User: A lone phenylalanine stands among the charged, polar and aliphatic side chains of a helical site on a Streptococcus DUF4298 domain-containing protein. What does an antibody Fv need to bind there?

Target: MSQETEHITQMEKQLTQQLMWLNVMEQQVRLGFEQLTRAEELFAYYGSQQWREHLALDEAGKLPSGLKRGVLSEDGIYNALLDYKELAEDLIALGQQMQEVLAKTADHA

Starting design: VH: EVQLQQSGPELVRPGASMKISCKASGYTSTFLNMNWVKQSHGKNLEWIGLIMSYPDRASYNQKFKGKATLTVDKSSSTAYMELLSLTSEDSAVYYCARRYAESVDAFGFDYWGQGTTLTVSS VL: QAVVTQESALTTSPGETVTLTCRSSTGAVAEAHFPNWVQEKPDHLFTGLIGGTSNRAPGVPARFSGSLIGDKAALTITGAQTEDEAIYFCALYFNRTWVFGGGTKLTVL

Predicted complex (target, then binder):
């Protein structure tokens, strides 16, 4: 109806969207901390002596035909490592930008 | 198989502090997250907070800030909750609870301790 | 402040399908609220059933399923058994806080 009513409605929509986004992100960050040990193990395995021994078994046809072995592919773990690096950089940048938003709006408190 | 073993029941005086432990067994991790829950009058559940072993940080229900302090010792796989300035309102059964760590899409309260009964009597 | 509401009591019979619901005072329950379902049996025996809308916890029988129905989270027990007589709690995640419902006492006769 009024411009005041339209503005309040727009801000209410944004509040709802922020609360839902925060809920998801808070849980994903908590899950991310749990993944650190698993990521360390996976990335240390890639190119290790054990990895090379397992690759040799695969090349010799000594692994079961139904075994999932994407970790032995040339690019499988490597591509995950690159994605992991990019995500880490994006999370740092996002965190810094969120802090800047808070700083820009702090004098309203 | 995961088990959460809590410390035994406690009878304490008003104004005292007390600490409840929750030891996780059957599970190895350098990372231990633990929720704490209060059950009043044998029915109502209230989430107290979550302690994370990394970055070693607790998140609290606002109602319990100043009442509860959550900590963790990941070397012993043990989480702790200290309750301060006890009153009869703090008499309840307290639980630790955690999610299934192998799931990337489950959150909350898959595994529960056996509960710790706290009685605050004058 | 958010209030989570459940039926106080429900009665069913062995072999029947029963649905428990979980409502939020803030509006429609969404996946971003991570609906959890927990079972309490006598002597304070708590077991997680559903950890985020529909994800069954390990070892939970398939007769337990979680979903969103309309504006509510739902726990459906398909083919109820006498050992399912228990109190069932839901929990929803809002603004860094888990909020439990008051619990539904399920009687199986």
């Amino acid at each position: 109806m009024s411009q005041e009513t339209e503005h309040i409605t727009q801000m209410e929509k944004q509040l709802t969207q922020q609360l839902m986004w925060l809920n998801v992100m808070e849980q994903q960050v908590r899950l991310g901390f749990e993944q650190l040990t698993r990521a360390e193990e996976l990335f240390a395995y890639y190119g290790s002596q054990q990895w090379r021994e397992h690759l040799a078994l695969d090349e010799a046809g000594k692994l079961p035909s139904g075994l999932k072995r994407g970790v032995l592919s040339e690019d499988g773990i490597y591509n995950a490592l690159l994605d992991y690096k990019e995500l880490a950089e994006d999370l740092i940048a996002l965190g810094q930008q969120m802090q800047e938003v808070l700083a820009k709006t702090a004098d309203h408190a | 198989e995961v088990q959460l073993q809590q410390s035994g029941p406690e009878l304490v005086r008003p104004g005292a502090s007390m600490k409840i432990s929750c030891k996780a067994s059957g599970y190895t991790s350098t990372f231990l997250n633990m929720n704490w829950v209060k059950q009043s009058h044998g029915k109502n559940l209230e989430w107290i907070g979550l302690i994370m072993s990394y970055p070693d940080r607790a998140s609290y229900n606002q109602k319990f800030k100043g009442k509860a302090t959550l900590t963790v010792d990941k070397s012993s796989s043990t989480a702790y909750m200290e309750l301060l300035s006890l009153t009869s309102e703090d008499s309840a059964v307290y639980y630790c609870a955690r999610r299934y760590a192998e799931s990337v899409d489950a959150f909350g309260f898959d595994y529960w301790g056996q509960g710790t009964t706290l009685t605050v009597s004058s | 402040q958010a209030v989570v509401t459940q039926e106080s009591a429900l009665t069913t019979s062995p072999g029947e399908t029963v649905t428990l619901t979980c409502r939020s005072s803030t509006g429609a329950v969404a996946e971003a609220h991570f609906p959890n379902w927990v079972q309490e049996k006598p002597d304070h025996l708590f077991t997680g059933l559903i950890g985020g809308t529909s994800n069954r916890a390990p070892g939970v029988p398939a007769r337990f399923s979680g979903s969103l129905i309309g504006d509510k989270a739902a726990l459906t027990i398909t083919g109820a058994q006498t050992e399912d007589e228990a109190i069932y709690f839901c929990a929803l995640y809002f603004n860094r806080t888990w909020v439990f419902g008051g619990g539904t006492k399920l009687t199986v006769l």

Reply: Every structure and every shift in binding discussed here is computed rather than measured. H: and L: mark the antibody's heavy and light chains, target residues have no prefix, and numbering runs sequentially along each chain.

That phenylalanine is F33, and in the starting model it lies against CDR-H1 and CDR-H2. Nearby, H:R99 forms a salt bridge with E34. The light chain covers the turns from M20 to R30, with L:R96 paired to E26.

User: Round 1 is H:F31->Y + H:L32->V + H:V104->L + L:H33->N. Is the effect on affinity enhancing, neutral or detrimental?

Reply: Enhancing, as predicted, so all four changes carry forward. In CDR-H3, H:V104 only grazes L31 and Q35, while the longer leucine settles against L31, plausibly a better hydrophobic fit. H:Y31 in CDR-H1 lies on F33 and E34, as the phenylalanine does. Neither residue at H:32 makes a lasting contact here, and both at L:33 merely brush N23. No single change can take the credit.

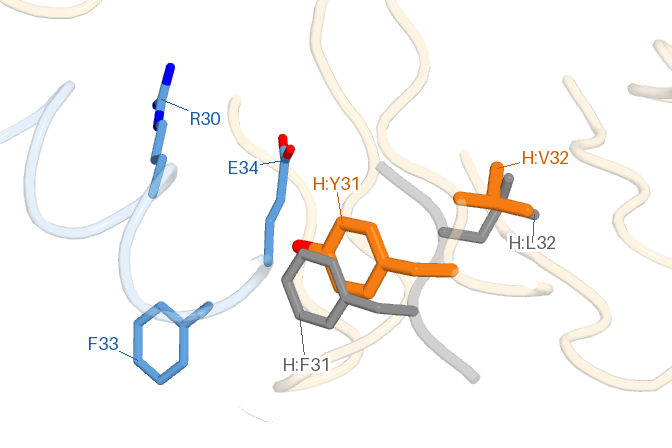
H:F31->Y + H:L32->V near R30, F33 and E34, with old side chains gray, new ones orange and target residues blue. Here and below, any dashes link polar atoms that lie close in one sampled model; the description keeps to bonds found in a majority of the models.

User: How does round 2, H:P55->V, stack up against the best design so far?

Reply: Ahead of it in predicted binding, and the valine is kept. Both residues rest on F33 from CDR-H2, so the differences lie around them. H:Y54 leaves F33 and hydrogen-bonds to E40, while H:N33 adds hydrogen bonds to the backbone of R30 and, through its own backbone, to E34. L:N95 loses a backbone bond to N23. Removing proline's rigid ring may let the heavy-chain loops sit more comfortably.

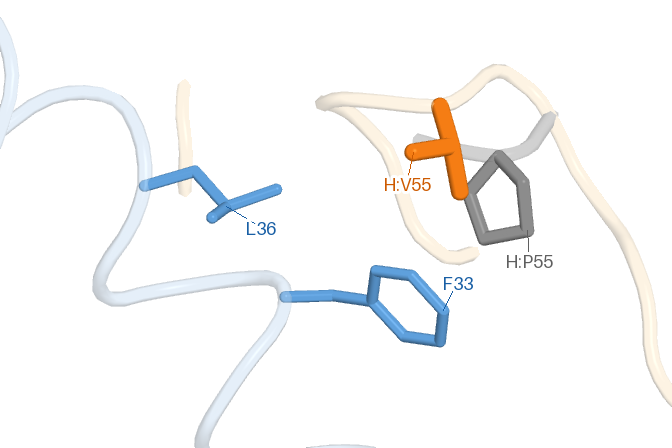
H:P55->V beside F33 and L36.

User: Tell me whether L:A32->T gains or loses affinity in round 3.

Reply: It loses a great deal of predicted affinity. In CDR-L1, alanine nestles against M20 while its backbone hydrogen-bonds to N23. Threonine keeps that bond but touches V24 instead of M20, and H:Y54 stops packing against E40. A branched, polar side chain may fit poorly so close to the helix.

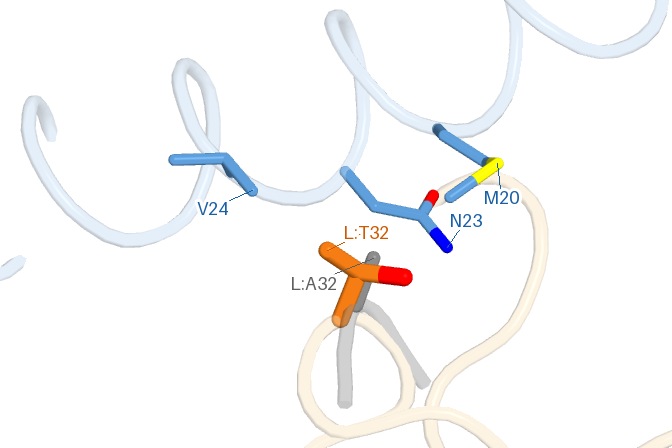
L:A32->T with M20, N23 and V24.

User: After L:A32->G in round 4, does binding go down?

Reply: Yes, modelled binding goes down, though less steeply than with threonine. The backbone bond to N23 survives, but glycine has no methyl group to offer M20, and the packing of H:Y54 against E40 again disappears. Both replacements lose M20, which suggests that alanine is the size this spot accommodates. It stays.

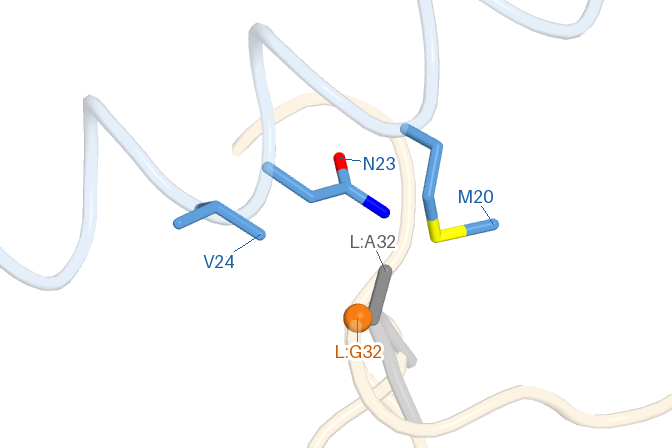
L:A32->G with M20, N23 and V24.

User: Round 5 is H:N33->S + H:D56->G + H:R57->K + L:N33->H. Gain, loss or no change?

Reply: A predicted loss. Serine at H:33 keeps the hydrogen bonding to E34, but gives up asparagine's packing there and its bond to the R30 backbone, perhaps because it is shorter. H:56 remains off the target, H:K57 leans on F33 as the arginine does, and L:33 still skims N23.

Elsewhere, H:Y31 picks up contacts with R38 and E41, but R38 loses its bond to the H:A101 backbone and its salt bridge with H:E102. H:Y54 also stops packing against E40. Any of these losses could contribute.

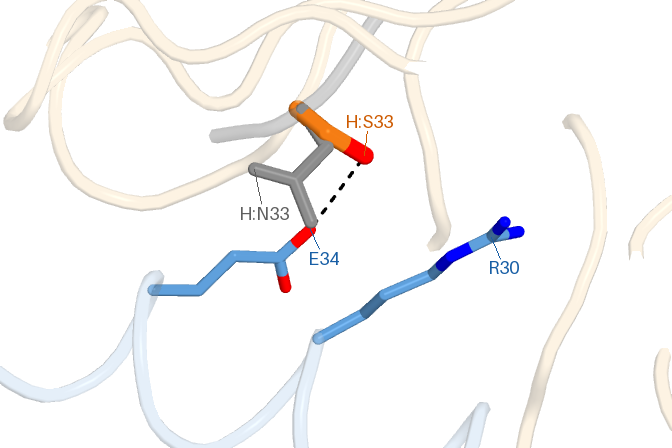
H:N33->S next to R30 and E34.

User: How would you classify round 6, H:L50->G + H:Y54->V + H:R57->Q + H:L104->M?

Reply: Strongly detrimental to computed affinity, with no reliable bound arrangement to inspect. In the best design so far, H:L50 touches R30, H:R57 touches F33 and H:L104 touches L31, while H:Y54 spans L36, T37 and E40. Glycine and valine would strip much of the contact surface from CDR-H2, a possible cause, but the four effects cannot be separated.

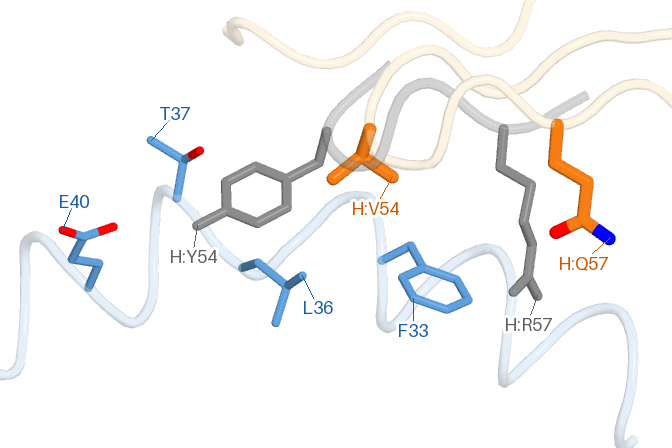
H:Y54->V + H:R57->Q with F33, L36, T37 and E40.

User: Where does round 7, H:R99->Y, stand against the best design so far?

Reply: Far behind it in predicted binding. This CDR-H3 arginine lies against E34 and pairs with its negative charge. The tyrosine variant cannot be placed on the target with confidence. Because the change comes alone, the position clearly matters, probably because a neutral ring cannot replace the salt bridge, though its bulk may also interfere.

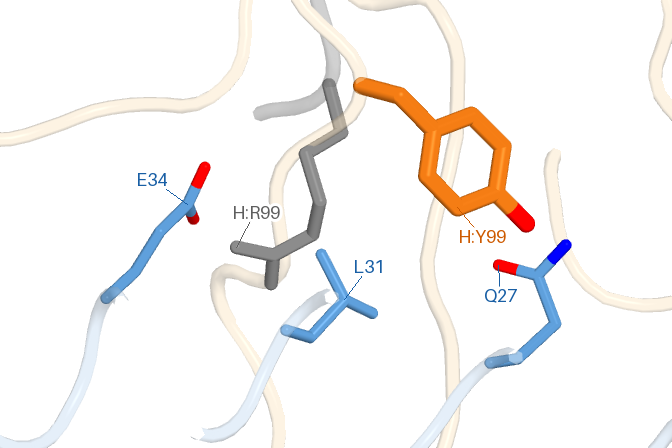
H:R99->Y among Q27, L31 and E34.

User: Does H:Y54->P gain or lose affinity in round 8?

Reply: It is predicted to lose heavily. Tyrosine stretches across L36, T37 and E40 and hydrogen-bonds to that glutamate, whereas proline reaches only L36. A large ring with a polar tip seems well matched to this partly oily, partly charged patch. Proline may also distort the loop.

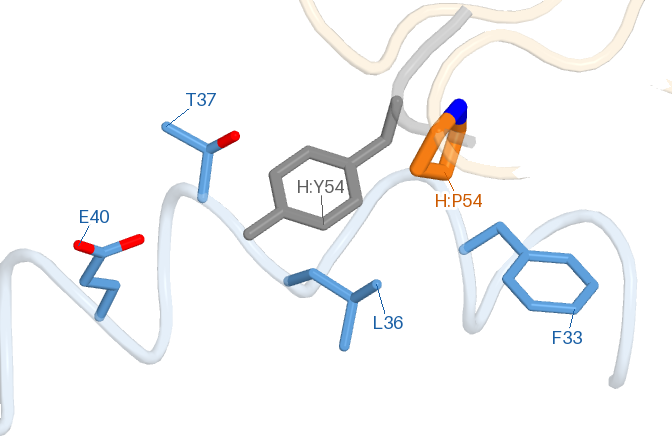
H:Y54->P with F33, L36, T37 and E40.

User: Round 9 brings H:Y31->R + H:L50->M. Does binding fall?

Reply: Yes, expected binding falls sharply. In the best design so far, H:Y31 now rests on T37, and H:L50 on R30. The variant yields no trustworthy structure, so its contacts cannot explain the drop. An arginine near R38 might be repelled, or flexible methionine might support R30 less well than leucine.

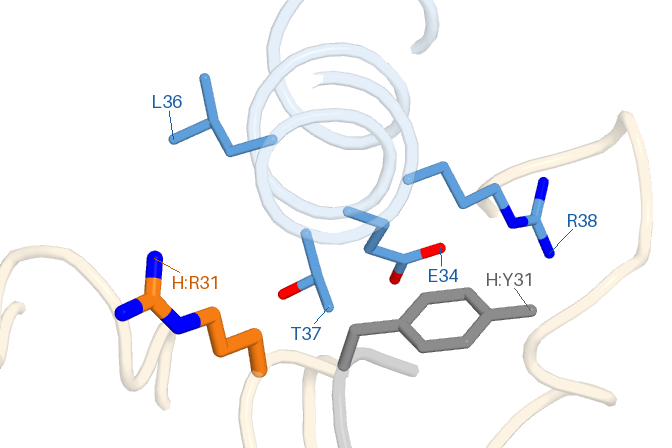
H:Y31->R near E34, L36, T37 and R38.

User: Gain, loss or no change from H:M52->L + L:Y93->F in round 10?

Reply: A predicted gain, and both changes join the best design so far. In CDR-H2, H:M52 by this stage touches only F33, while leucine meets both F33 and R30. In CDR-L3, removing the tyrosine hydroxyl gives up hydrogen bonds to E26 and R30, but the ring now packs against both and keeps its contacts with N23 and Q27. Backbone hydrogen bonds also form from L:N95 to N23 and from L:R96 to R30.

Charged side chains have hydrocarbon stems, and covering those may be worth more here than the lost hydrogen bonds. Neither change is tested alone, however.

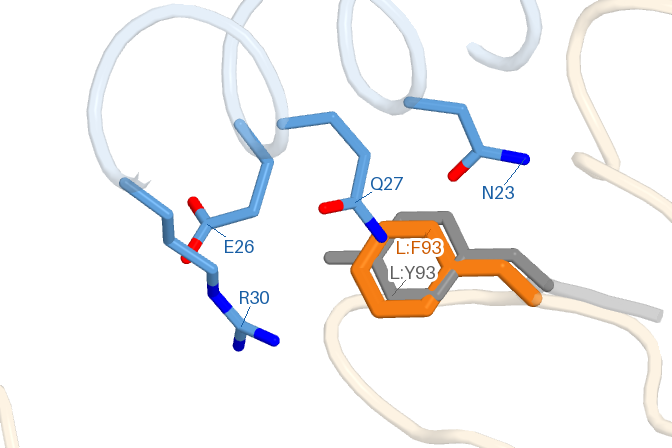
L:Y93->F with N23, E26, Q27 and R30.

User: Round 11 is H:N33->P + H:L50->F + H:S59->K + L:R96->I. Enhancing, neutral or detrimental?

Reply: Severely detrimental in the prediction, which settles on no dependable complex. All four original residues contact R30, while H:N33 also bonds to E34 and L:R96 pairs with E26. Proline cannot donate hydrogen bonds, phenylalanine may crowd R30, lysine brings a like charge toward it, and isoleucine cannot form a salt bridge. Each is a plausible cause.

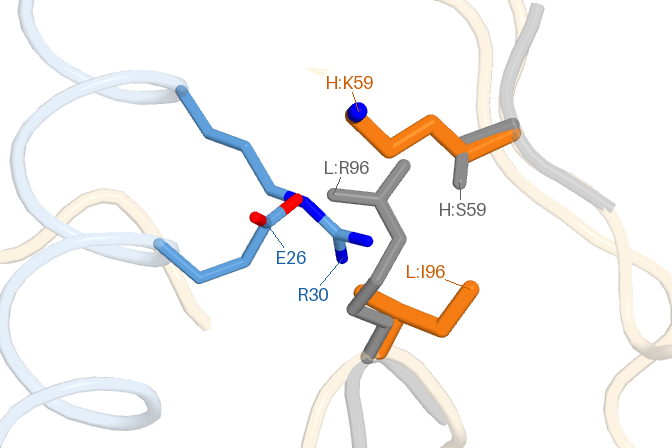
L:R96->I + H:S59->K by E26 and R30, laid onto the earlier design's pose.

User: How does round 12, H:R57->L + H:Y100->S + H:A101->D + L:T97->N, compare with the best design so far?

Reply: It trails far behind in modelled binding, and its position on the target is uncertain. Beforehand, H:R57 only grazes F33, and H:Y100 and L:T97 make no consistent contact. H:A101 bonds to R38 through its backbone. Aspartate might look attractive near an arginine, but a backbone bond depends on loop shape, which these changes could disturb. The contacts leave the cause open.

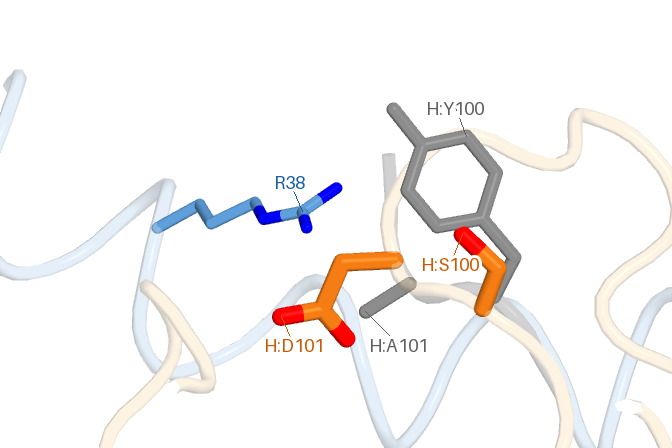
H:A101->D + H:Y100->S near R38, laid onto the earlier design's pose.

User: Tell me whether round 13, L:A32->T + L:R96->K, gains or loses affinity.

Reply: It loses predicted affinity by a wide margin, with no convincing bound structure. The changes affect alanine's contact with M20 and arginine's salt bridge with E26. Lysine keeps the charge, though with less reach. Since the threonine is already very costly alone, this says little about whether lysine is tolerated.

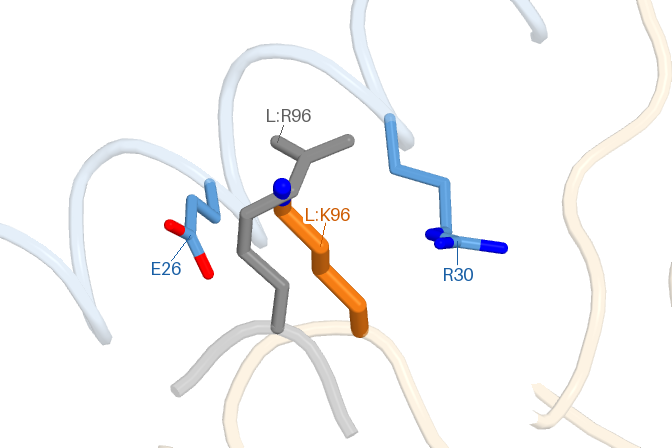
L:R96->K beside E26 and R30.

User: With L:W98->D in round 14, does binding go down?

Reply: Yes, computed binding goes down. This CDR-L3 tryptophan only skims Q27 and R30, and aspartate makes no lasting contact. Yet H:S59 loses its hydrogen bond to R30, and H:V32 and H:R99 stop packing against E34. The large ring probably braces the neighbouring heavy chain, so a residue can matter while hardly meeting the target.

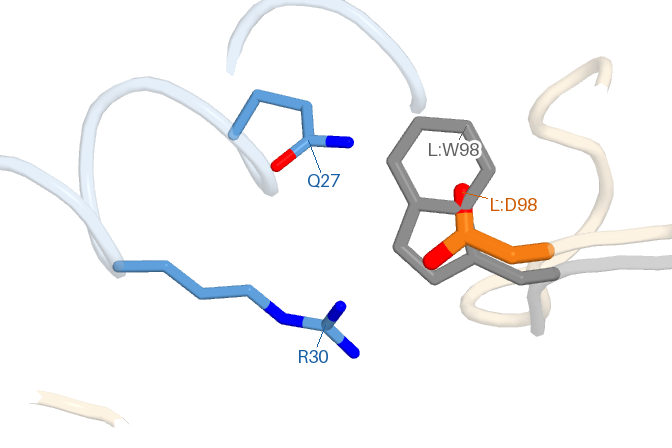
L:W98->D near Q27 and R30.

User: Round 15 is H:Y31->F + H:R99->K + H:F107->I + L:F94->L. Gain, loss or no change?

Reply: A large predicted loss, and the new contacts cannot be assigned reliably. Among the old ones, H:Y31 lies on T37, H:R99 pairs with E34, H:F107 covers Q27 and L31, and L:F94 brushes N23. Each swap looks conservative, but lysine lacks arginine's forked head and isoleucine lacks a flat ring. Shape may count as well as charge or oiliness, although no change is isolated.

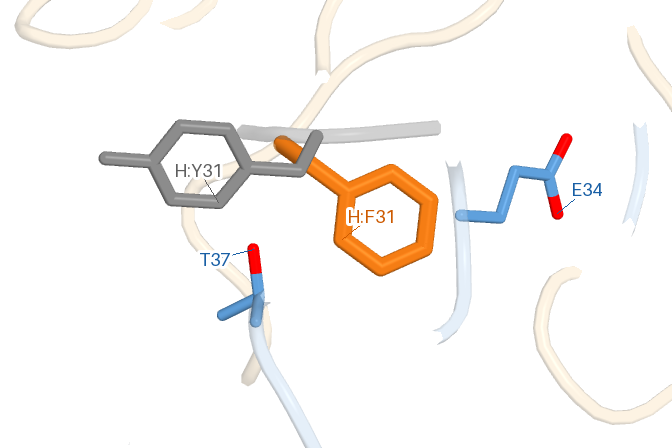
H:Y31->F by E34 and T37, laid onto the earlier design's pose.

User: Classify round 16, H:R99->S + L:F34->H + L:F93->T + L:R96->Y.

Reply: Highly detrimental to expected affinity, with no credible placement on the target. The changes remove the arginines that pair with E34 and E26. They also put more polar residues where L:F34 covers V24 and Q27, and where L:F93 lies along N23, E26, Q27 and R30. Charge pairing and packing probably suffer together.

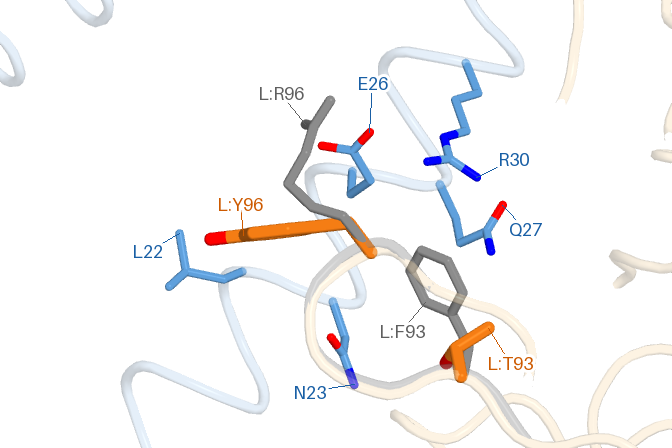
L:R96->Y + L:F93->T with L22, N23, E26, Q27 and R30, laid onto the earlier design's pose.

User: How does H:A101->D + L:A32->T stack up in round 17?

Reply: Far behind the best design so far in predicted binding. H:A101 normally offers its backbone to R38, while L:A32 meets M20 and N23, and the variant's structure is too uncertain to show what survives. The threonine could account for the drop by itself, so the aspartate's own effect remains unknown.

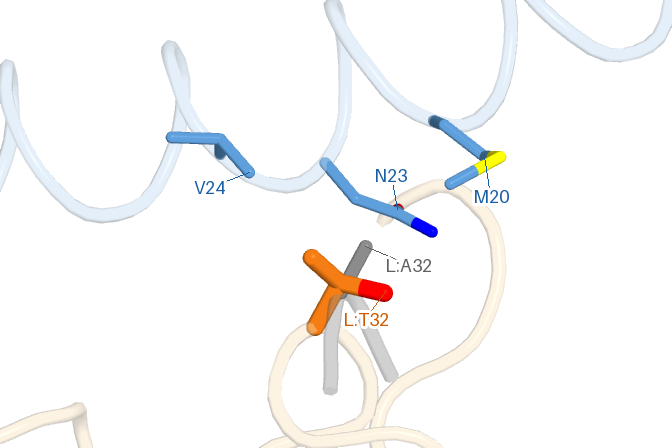
L:A32->T next to M20, N23 and V24.

User: Which design comes out best overall?

Reply: The one from round 10, which carries H:F31->Y + H:L32->V + H:M52->L + H:P55->V + H:V104->L + L:H33->N + L:Y93->F. It is predicted to bind far better than the starting design, with moderate confidence in the modelled interface.

Its sequence: VH: EVQLQQSGPELVRPGASMKISCKASGYTSTYVNMNWVKQSHGKNLEWIGLILSYVDRASYNQKFKGKATLTVDKSSSTAYMELLSLTSEDSAVYYCARRYAESLDAFGFDYWGQGTTLTVSS VL: QAVVTQESALTTSPGETVTLTCRSSTGAVAEANFPNWVQEKPDHLFTGLIGGTSNRAPGVPARFSGSLIGDKAALTITGAQTEDEAIYFCALFFNRTWVFGGGTKLTVL

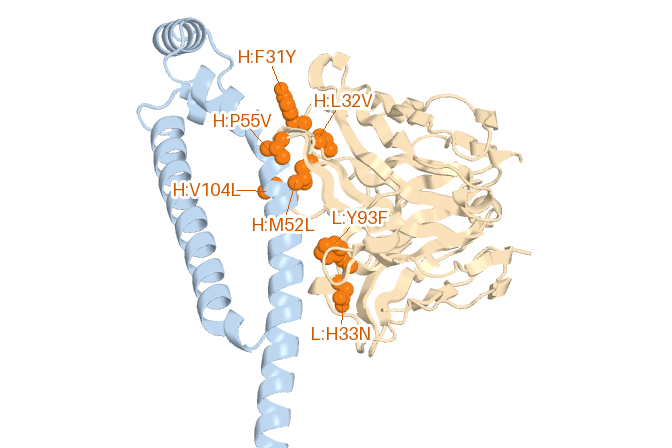
The whole final complex, with the target pale blue, the binder pale orange and side chains that differ from the start as orange spheres.

User: So what does this target want from a binder?

Reply: The predictions favor a nonpolar cover along the helix, anchored by charge pairs. Arginines at H:99 and L:96 meet E34 and E26, and H:E102 meets R38. Hydrogen bonds from H:N33, H:S59 and the H:A101 backbone add to the hold on R30, E34 and R38.

Around R30 and F33, they favor aliphatic side chains at H:50, H:52 and H:55, where valine beats proline on its own. H:L104 and the rings of H:F107, L:F34 and L:F93 cover the stretch from N23 to L31, though the evidence for these comes from grouped changes. At the ends of the site, they favor tyrosine at H:54, reaching E40, and alanine at L:32, against M20.

They argue most directly against threonine or glycine at L:32, proline at H:54, tyrosine at H:99 and aspartate in place of L:W98. Combinations that disturb several established contacts at once also fare badly, even when each swap looks mild.